# Designing a minibinder for a YaeF/Yiix amidase

The target is a permuted papain-like amidase of the YaeF/Yiix C92 family, from Alcaligenaceae.

Target sequence: MALSKPPVAAQIAEKLAPGDLIFRSGTAYESYVIKRLSGSAFSHIGLVVQGAPEVEIIHATTDDDPARLNQVIRSPLAEFVSPELATHWAVYRLSSLASHERAALVEAVEHSLGLPFSLRASETDGARYCTTIIRDGLPSALQQQLKPRFTSYPGFRGELLFPEAFFALPALELIHTSD

Starting binder sequence: SYDRPRRKLRRIIADFKRELRRHSSEADKLDAADDFWDRTVAVYEEMDAEFGASDENFRVVLEELAFL

The two are predicted to dock like this:
């Protein structure tokens, strides 16, 4: 009998810590539109909010979980990176964040749980999608370094913040890549 | 009034989903995304020509792309 390997998520769980950024190249057709528009390998981002042994991700999504559509949800790492949802994924750490800044980021993202997904701002709330819930929890100096891209043709009108924008941040350390 | 553009967009989306299943390489899938985008733009330009440019034309496209 050959021993099966544990899922990749379990193998790397001890490397991950709250405050880590996890990027995903999605399998849905929307993901390919995002990759085309941004010129990036990644279409989605989430935040690690719980470390091993039960690593969990909070992210704003439309349909990762059919029971929790169009909202900010909490997902086990294995679900976030499952082959049904991801072709590639990677985890990065903002090494420049002080410990209290990291905790504040996690807390801000946790407070967004269950709030609705929206590419458009409302009268009371800014737009809420995968990048914005993380941006809003960062120190203001880092928020200012995240550059939205203007989209003027069908599907989008206005500025969108793509996951690729986070790669402009200083001291972004690669923790793990699925490649 | 918007029935024909909506049917065109739905066909364009269905064709793109089929192309994504047909291709195995990431590069080929991104090439299919370029074609999808060009076709979507063409429908949007037809709507502006037929109905006059408006936010409603743009909103119809957004609704069909399922980014809303």

All structures and outcomes here are computed predictions, not measurements, and real binding may differ.

## The target's loop from Tyr153 to Arg157

What happens when the binder takes three substitutions: phenylalanine 58 to serine, leucine 62 to valine and phenylalanine 67 to leucine?

Together they are predicted to be harmless, and the starting design remains the baseline. Position 58 trades target Phe156 and Arg157 for Gly155, which binder Val62 also reaches. Position 67 keeps target Glu30 but exchanges Val33, Ile34 and Leu119 for Tyr153. Gains and losses may cancel.

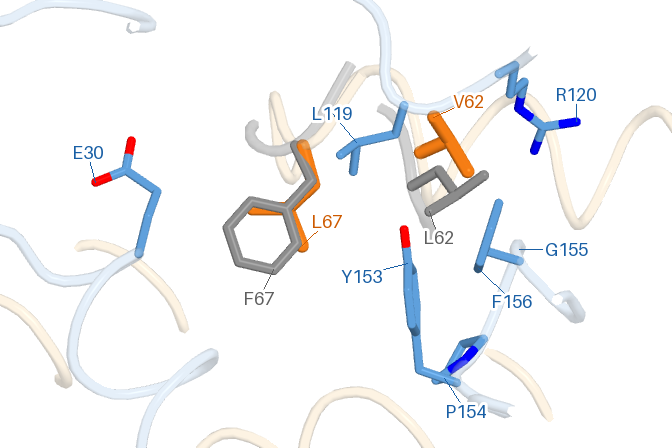
Phenylalanine 67 to leucine and leucine 62 to valine, with old side chains gray, new ones orange and target residues, including Glu30 and Gly155, blue. Only one of the repeated predictions is pictured each time, with dashes for its possible hydrogen bonds; only those that persist from model to model count as bonds in the text.

How does binder tryptophan 37 to leucine fare?

This substitution is predicted to be helpful and enters the baseline. From helix 2, the tryptophan lies against target Val33, Leu37 and Tyr153. Leucine keeps the last two and reaches Phe156 instead of Val33, so a smaller nonpolar side chain may fit better between the target's helix and loop.

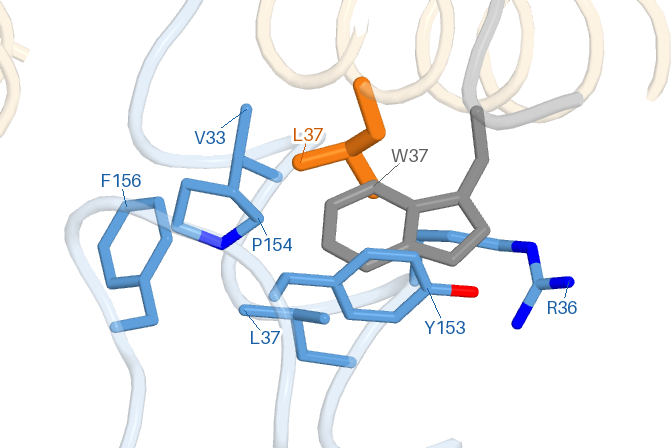
Tryptophan 37 to leucine, beside target Val33, Leu37, Tyr153 and Phe156.

What about phenylalanine 58 to glutamate, in the binder's helix 3?

It is predicted to be helpful and is carried forward. The ring rests on target Arg120, Pro154 and Gly155. Glutamate retains Pro154, hydrogen-bonds to the Gly155 backbone and forms a salt bridge with Arg157. A polar group probably suits this patch of backbone and arginines.

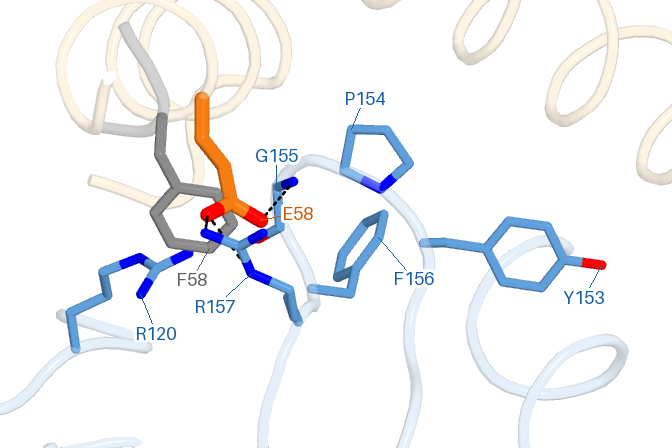
Phenylalanine 58 to glutamate, with target Arg120, Pro154, Gly155 and Arg157.

## The target's helix and the patch around Arg120

What follows from lysine 29 to phenylalanine in the binder's helix 2?

The change is predicted to be very harmful, so the baseline stands. Lysine lies along target Tyr32, whereas phenylalanine finds no lasting partner. The binder shifts, and its Ile13, Phe16 and Lys17 all leave target Tyr29. The rigid ring may not fit where a flexible chain does.

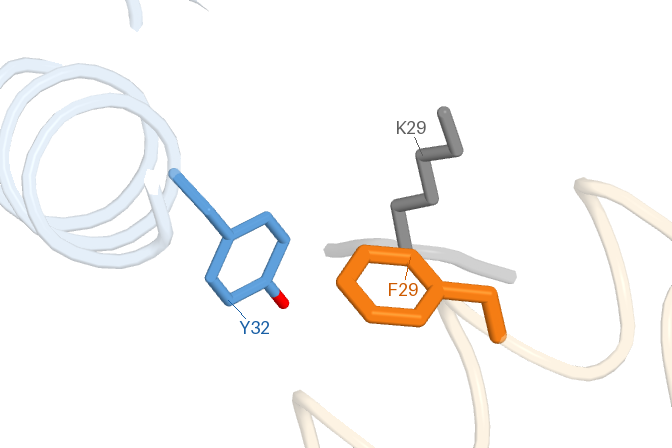
Lysine 29 to phenylalanine, with target Tyr32.

Does leucine 62 to isoleucine matter in the binder's helix 3?

Predicted to be harmless, it brings no gain and is set aside. Both isomers touch target Arg120 and Gly155, suggesting that branching matters little here.

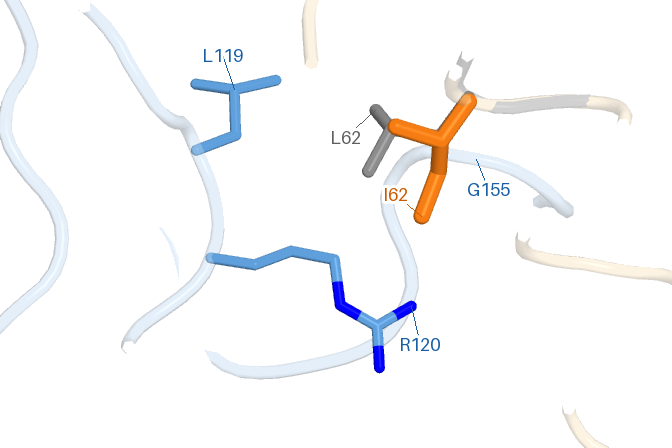
Leucine 62 to isoleucine, near target Arg120 and Gly155.

How does a design combining binder phenylalanine 16 to valine, leucine 30 to aspartate and leucine 65 to arginine compare?

The combination is predicted to be harmful and is dropped. Binder Val16 still meets target Tyr29, but position 30 loses target Tyr32 and Lys35, keeping only Arg36. Position 65 loses target Phe156 and its backbone hydrogen bond to Tyr29. Reduced nonpolar packing is a plausible cause, though no single substitution can be blamed.

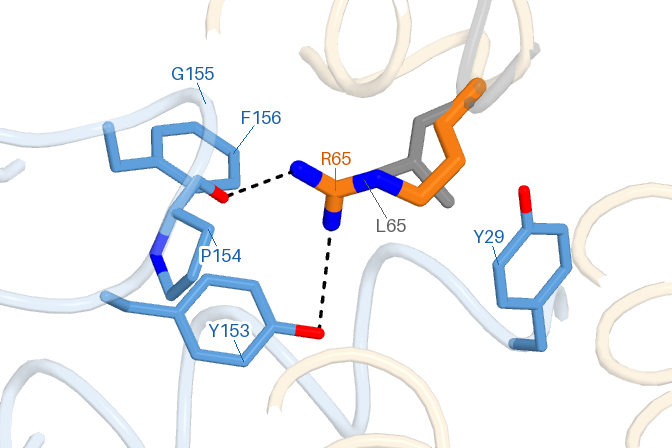
Leucine 65 to arginine, with target Tyr29 and Phe156.

What if the binder changes tyrosine 44 to histidine, leucine 62 to glutamate and phenylalanine 67 to proline?

These are predicted to be harmless as a set, leaving the baseline unchanged. Histidine preserves the contact with target Pro154, and glutamate turns packing against target Arg120 into a salt bridge. Proline keeps target Glu30 but swaps Leu119 and Phe156 for Thr62. The new charge pair may offset lost packing.

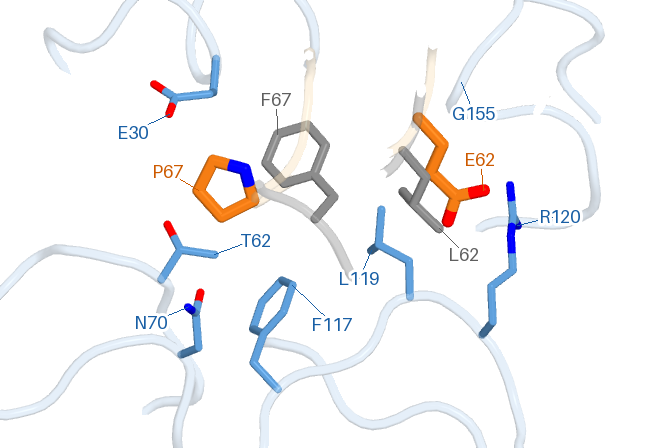
Phenylalanine 67 to proline and leucine 62 to glutamate, with target Glu30, Thr62 and Arg120.

What comes of binder phenylalanine 36 to proline, leucine 62 to valine and leucine 68 to proline?

This set is predicted to be severely harmful and is discarded. In the baseline, position 36 touches target Tyr29 and Val33, position 62 meets Arg120 and Gly155, and position 68 only grazes the target. The new design cannot be placed reliably, so its contacts are unknown. Proline lacks a backbone amide hydrogen and could disrupt helix 2 at position 36, but that substitution is not tested alone.

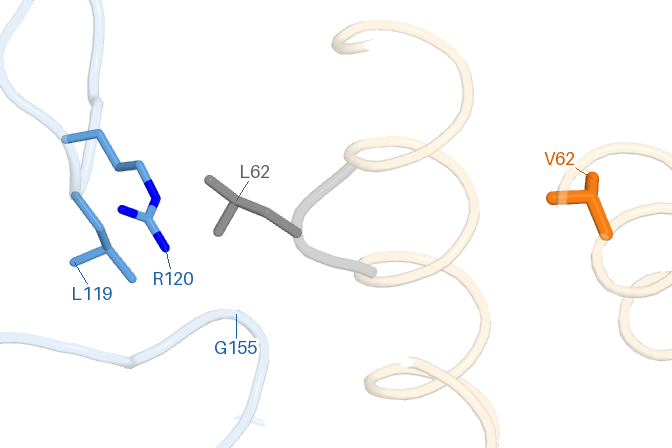
Leucine 62 to valine, overlaid on the baseline's pose beside target Arg120 and Gly155.

## Around the target's Tyr29, Tyr32 and Pro154

What is the effect of phenylalanine 16 to lysine in the binder's helix 1?

Lysine is predicted to be strongly harmful, and phenylalanine stays. Both touch target Tyr29, so the contacts alone do not explain the result. Placing a charge where an aromatic ring sits may be costly for the interface or the binder's own fold.

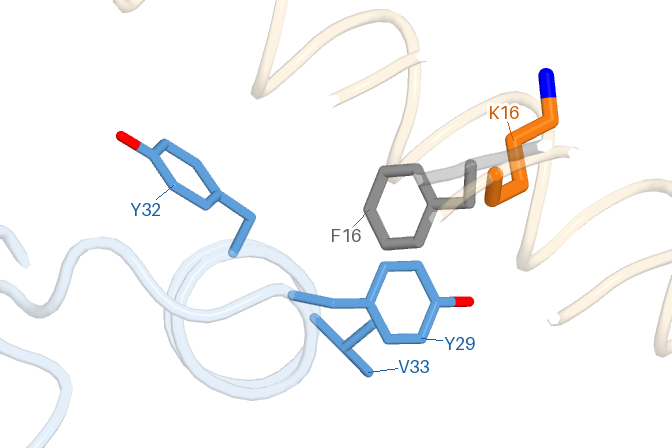
Phenylalanine 16 to lysine, with target Tyr29, Tyr32 and Val33.

And binder glutamate 58 to glutamine?

Removing the charge is predicted to be harmless, though the baseline keeps glutamate. Glutamine loses the salt bridge to target Arg157 and hydrogen-bonds to that residue's backbone instead of Gly155's. Bonding to the loop backbone may therefore matter more than charge.

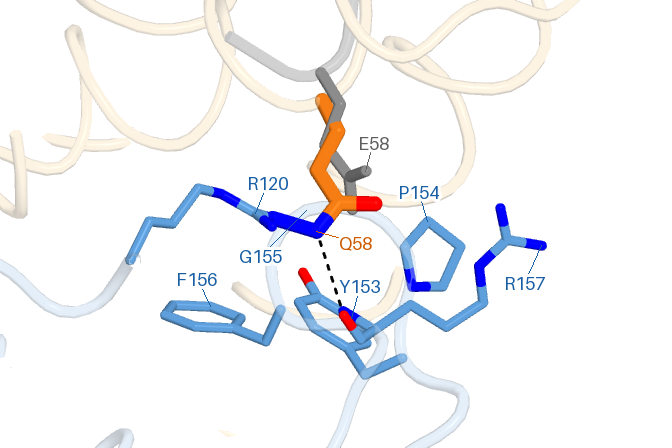
Glutamate 58 to glutamine, beside target Gly155 and Arg157.

How does the binder respond to isoleucine 13 to tyrosine in helix 1?

The substitution is predicted to be harmful and is not kept. Tyrosine retains the packing against target Tyr29 and adds a hydrogen bond. However, binder Leu62, Leu65 and Phe67 lose target Arg120, Phe156 and Leu119, respectively. The local gain seems to come at the expense of helix 3.

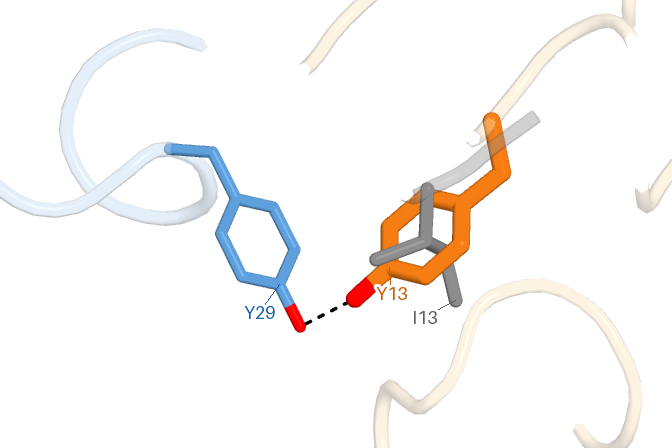
Isoleucine 13 to tyrosine, with target Tyr29.

What does pairing binder threonine 40 to leucine with leucine 62 to isoleucine do?

The pair is predicted to be helpful, and both join the baseline. In helix 2, threonine has no consistent partner, while leucine reaches target Pro154 as binder Val41 loses it. Position 62 keeps its contacts. Since isoleucine alone makes no clear difference, the gain probably depends on the larger nonpolar side chain at 40.

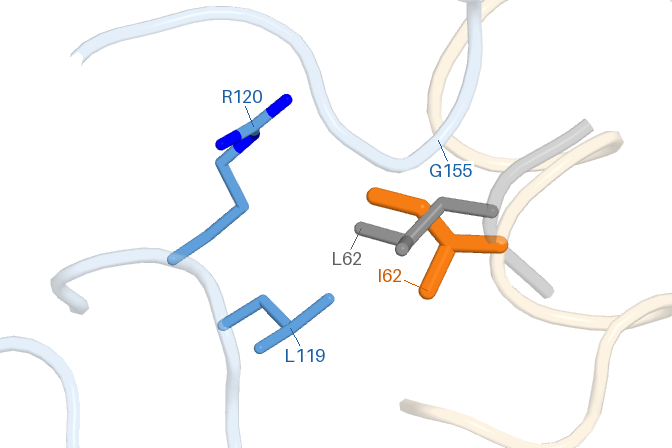
Leucine 62 to isoleucine, with target Leu119, Arg120 and Gly155.

What about alanine 33 to leucine, also in the binder's helix 2?

It is predicted to be very harmful, so alanine remains. Alanine touches only target Tyr32, and leucine adds Val33 and Arg36. Yet binder Leu30 loses target Tyr32 and Lys35, and binder Glu26 loses its salt bridge to Lys35. The extra bulk may wedge the helices apart.

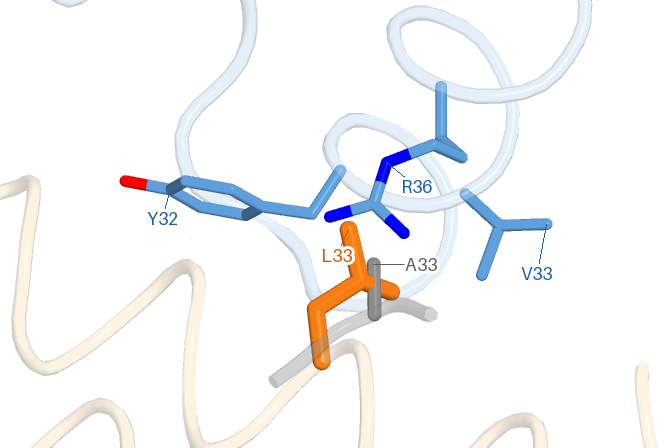
Alanine 33 to leucine, against target Tyr32, Val33 and Arg36.

## The binder's C-terminal region and neighboring helices

How much does binder phenylalanine 67 to lysine change things?

This is predicted to be harmless, and the baseline holds. The ring contacts target Glu30, Thr62, Leu119 and Phe156, while lysine settles on nothing. That packing appears dispensable, perhaps because binder Leu65 and Leu68 pick up target Gly155 and Asp63.

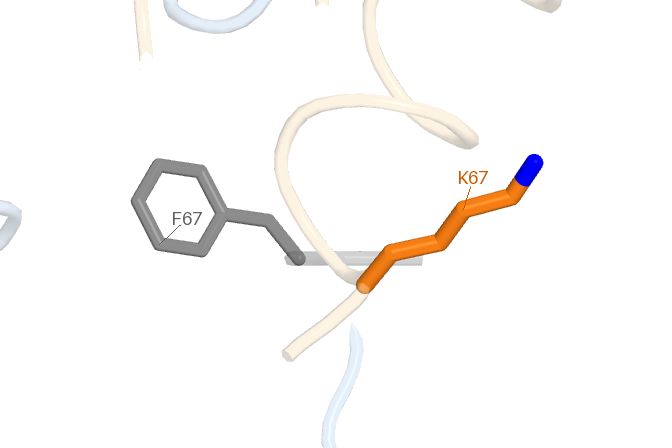
Phenylalanine 67 to lysine, with the old binder overlaid on the new pose and no target residue near enough to draw.

What results from leucine 65 to alanine in the binder's helix 3?

Trimming this side chain is predicted to be harmless, but is not carried forward. Contact with target Phe156 disappears, while the backbone hydrogen bond to target Tyr29 survives. That bond needs no particular side chain, which may explain the tolerance.

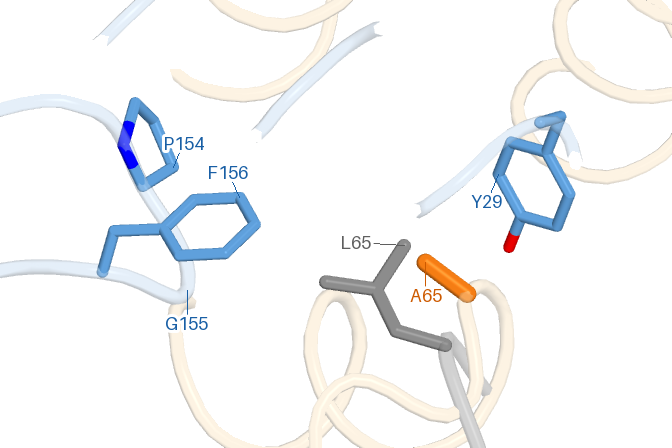
Leucine 65 to alanine, with target Tyr29 and Phe156.

How do binder leucine 20 to valine, phenylalanine 36 to leucine and phenylalanine 67 to asparagine fare together?

They are predicted to be helpful, and all enter the baseline. In helix 1, valine keeps target Tyr29 and Tyr32. Position 36 now only brushes target Val33, and asparagine holds none of position 67's contacts. Binder Arg21 gains packing and a hydrogen bond with target Tyr29, and binder Ala33 reaches target Val33, although binder Ile13 and Leu40 lose their contacts. Smaller side chains may let the helices settle differently, but the credit cannot be divided.

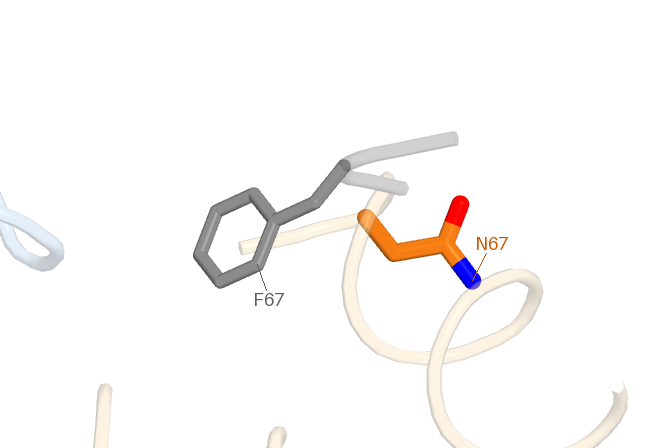
Phenylalanine 67 to asparagine, with the old binder overlaid on the new pose and no target residue within drawing range.

## The whole interface

This last design is the best overall, with a confidently modelled interface, and is predicted to be far better than the start. It carries Val20, Leu36, Leu37, Leu40, Glu58, Ile62 and Asn67.

Final binder sequence: SYDRPRRKLRRIIADFKREVRRHSSEADKLDAADDLLDRLVAVYEEMDAEFGASDENERVVIEELANL

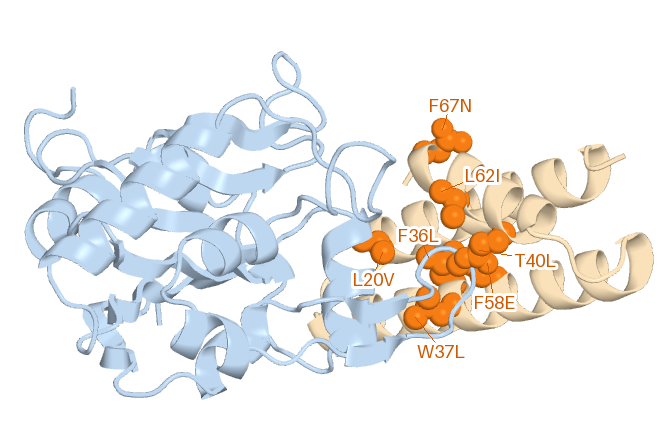
The final complex, with the target pale blue, the binder pale orange and side chains that differ from the start as orange spheres.

Against the target's Tyr29, Tyr32 and Val33, the predictions favor a binder with aromatic Phe16, flexible Lys29, small Ala33 and aliphatic residues at 20 and 30. Around these, binder Arg21 hydrogen-bonds to target Tyr29, while binder Glu26 and Asp34 pair with target Lys35 and Arg36.

Toward the target's loops, they favor leucine at binder position 37 and probably 40, and a polar side chain at 58 long enough to bond to the target's backbone. Positions 62 and 67 tolerate variety. The predictions argue against added bulk at 13 and 33, lysine at 16, a ring at 29 and, less certainly, proline within helix 2 or charges at 30 and 65 together.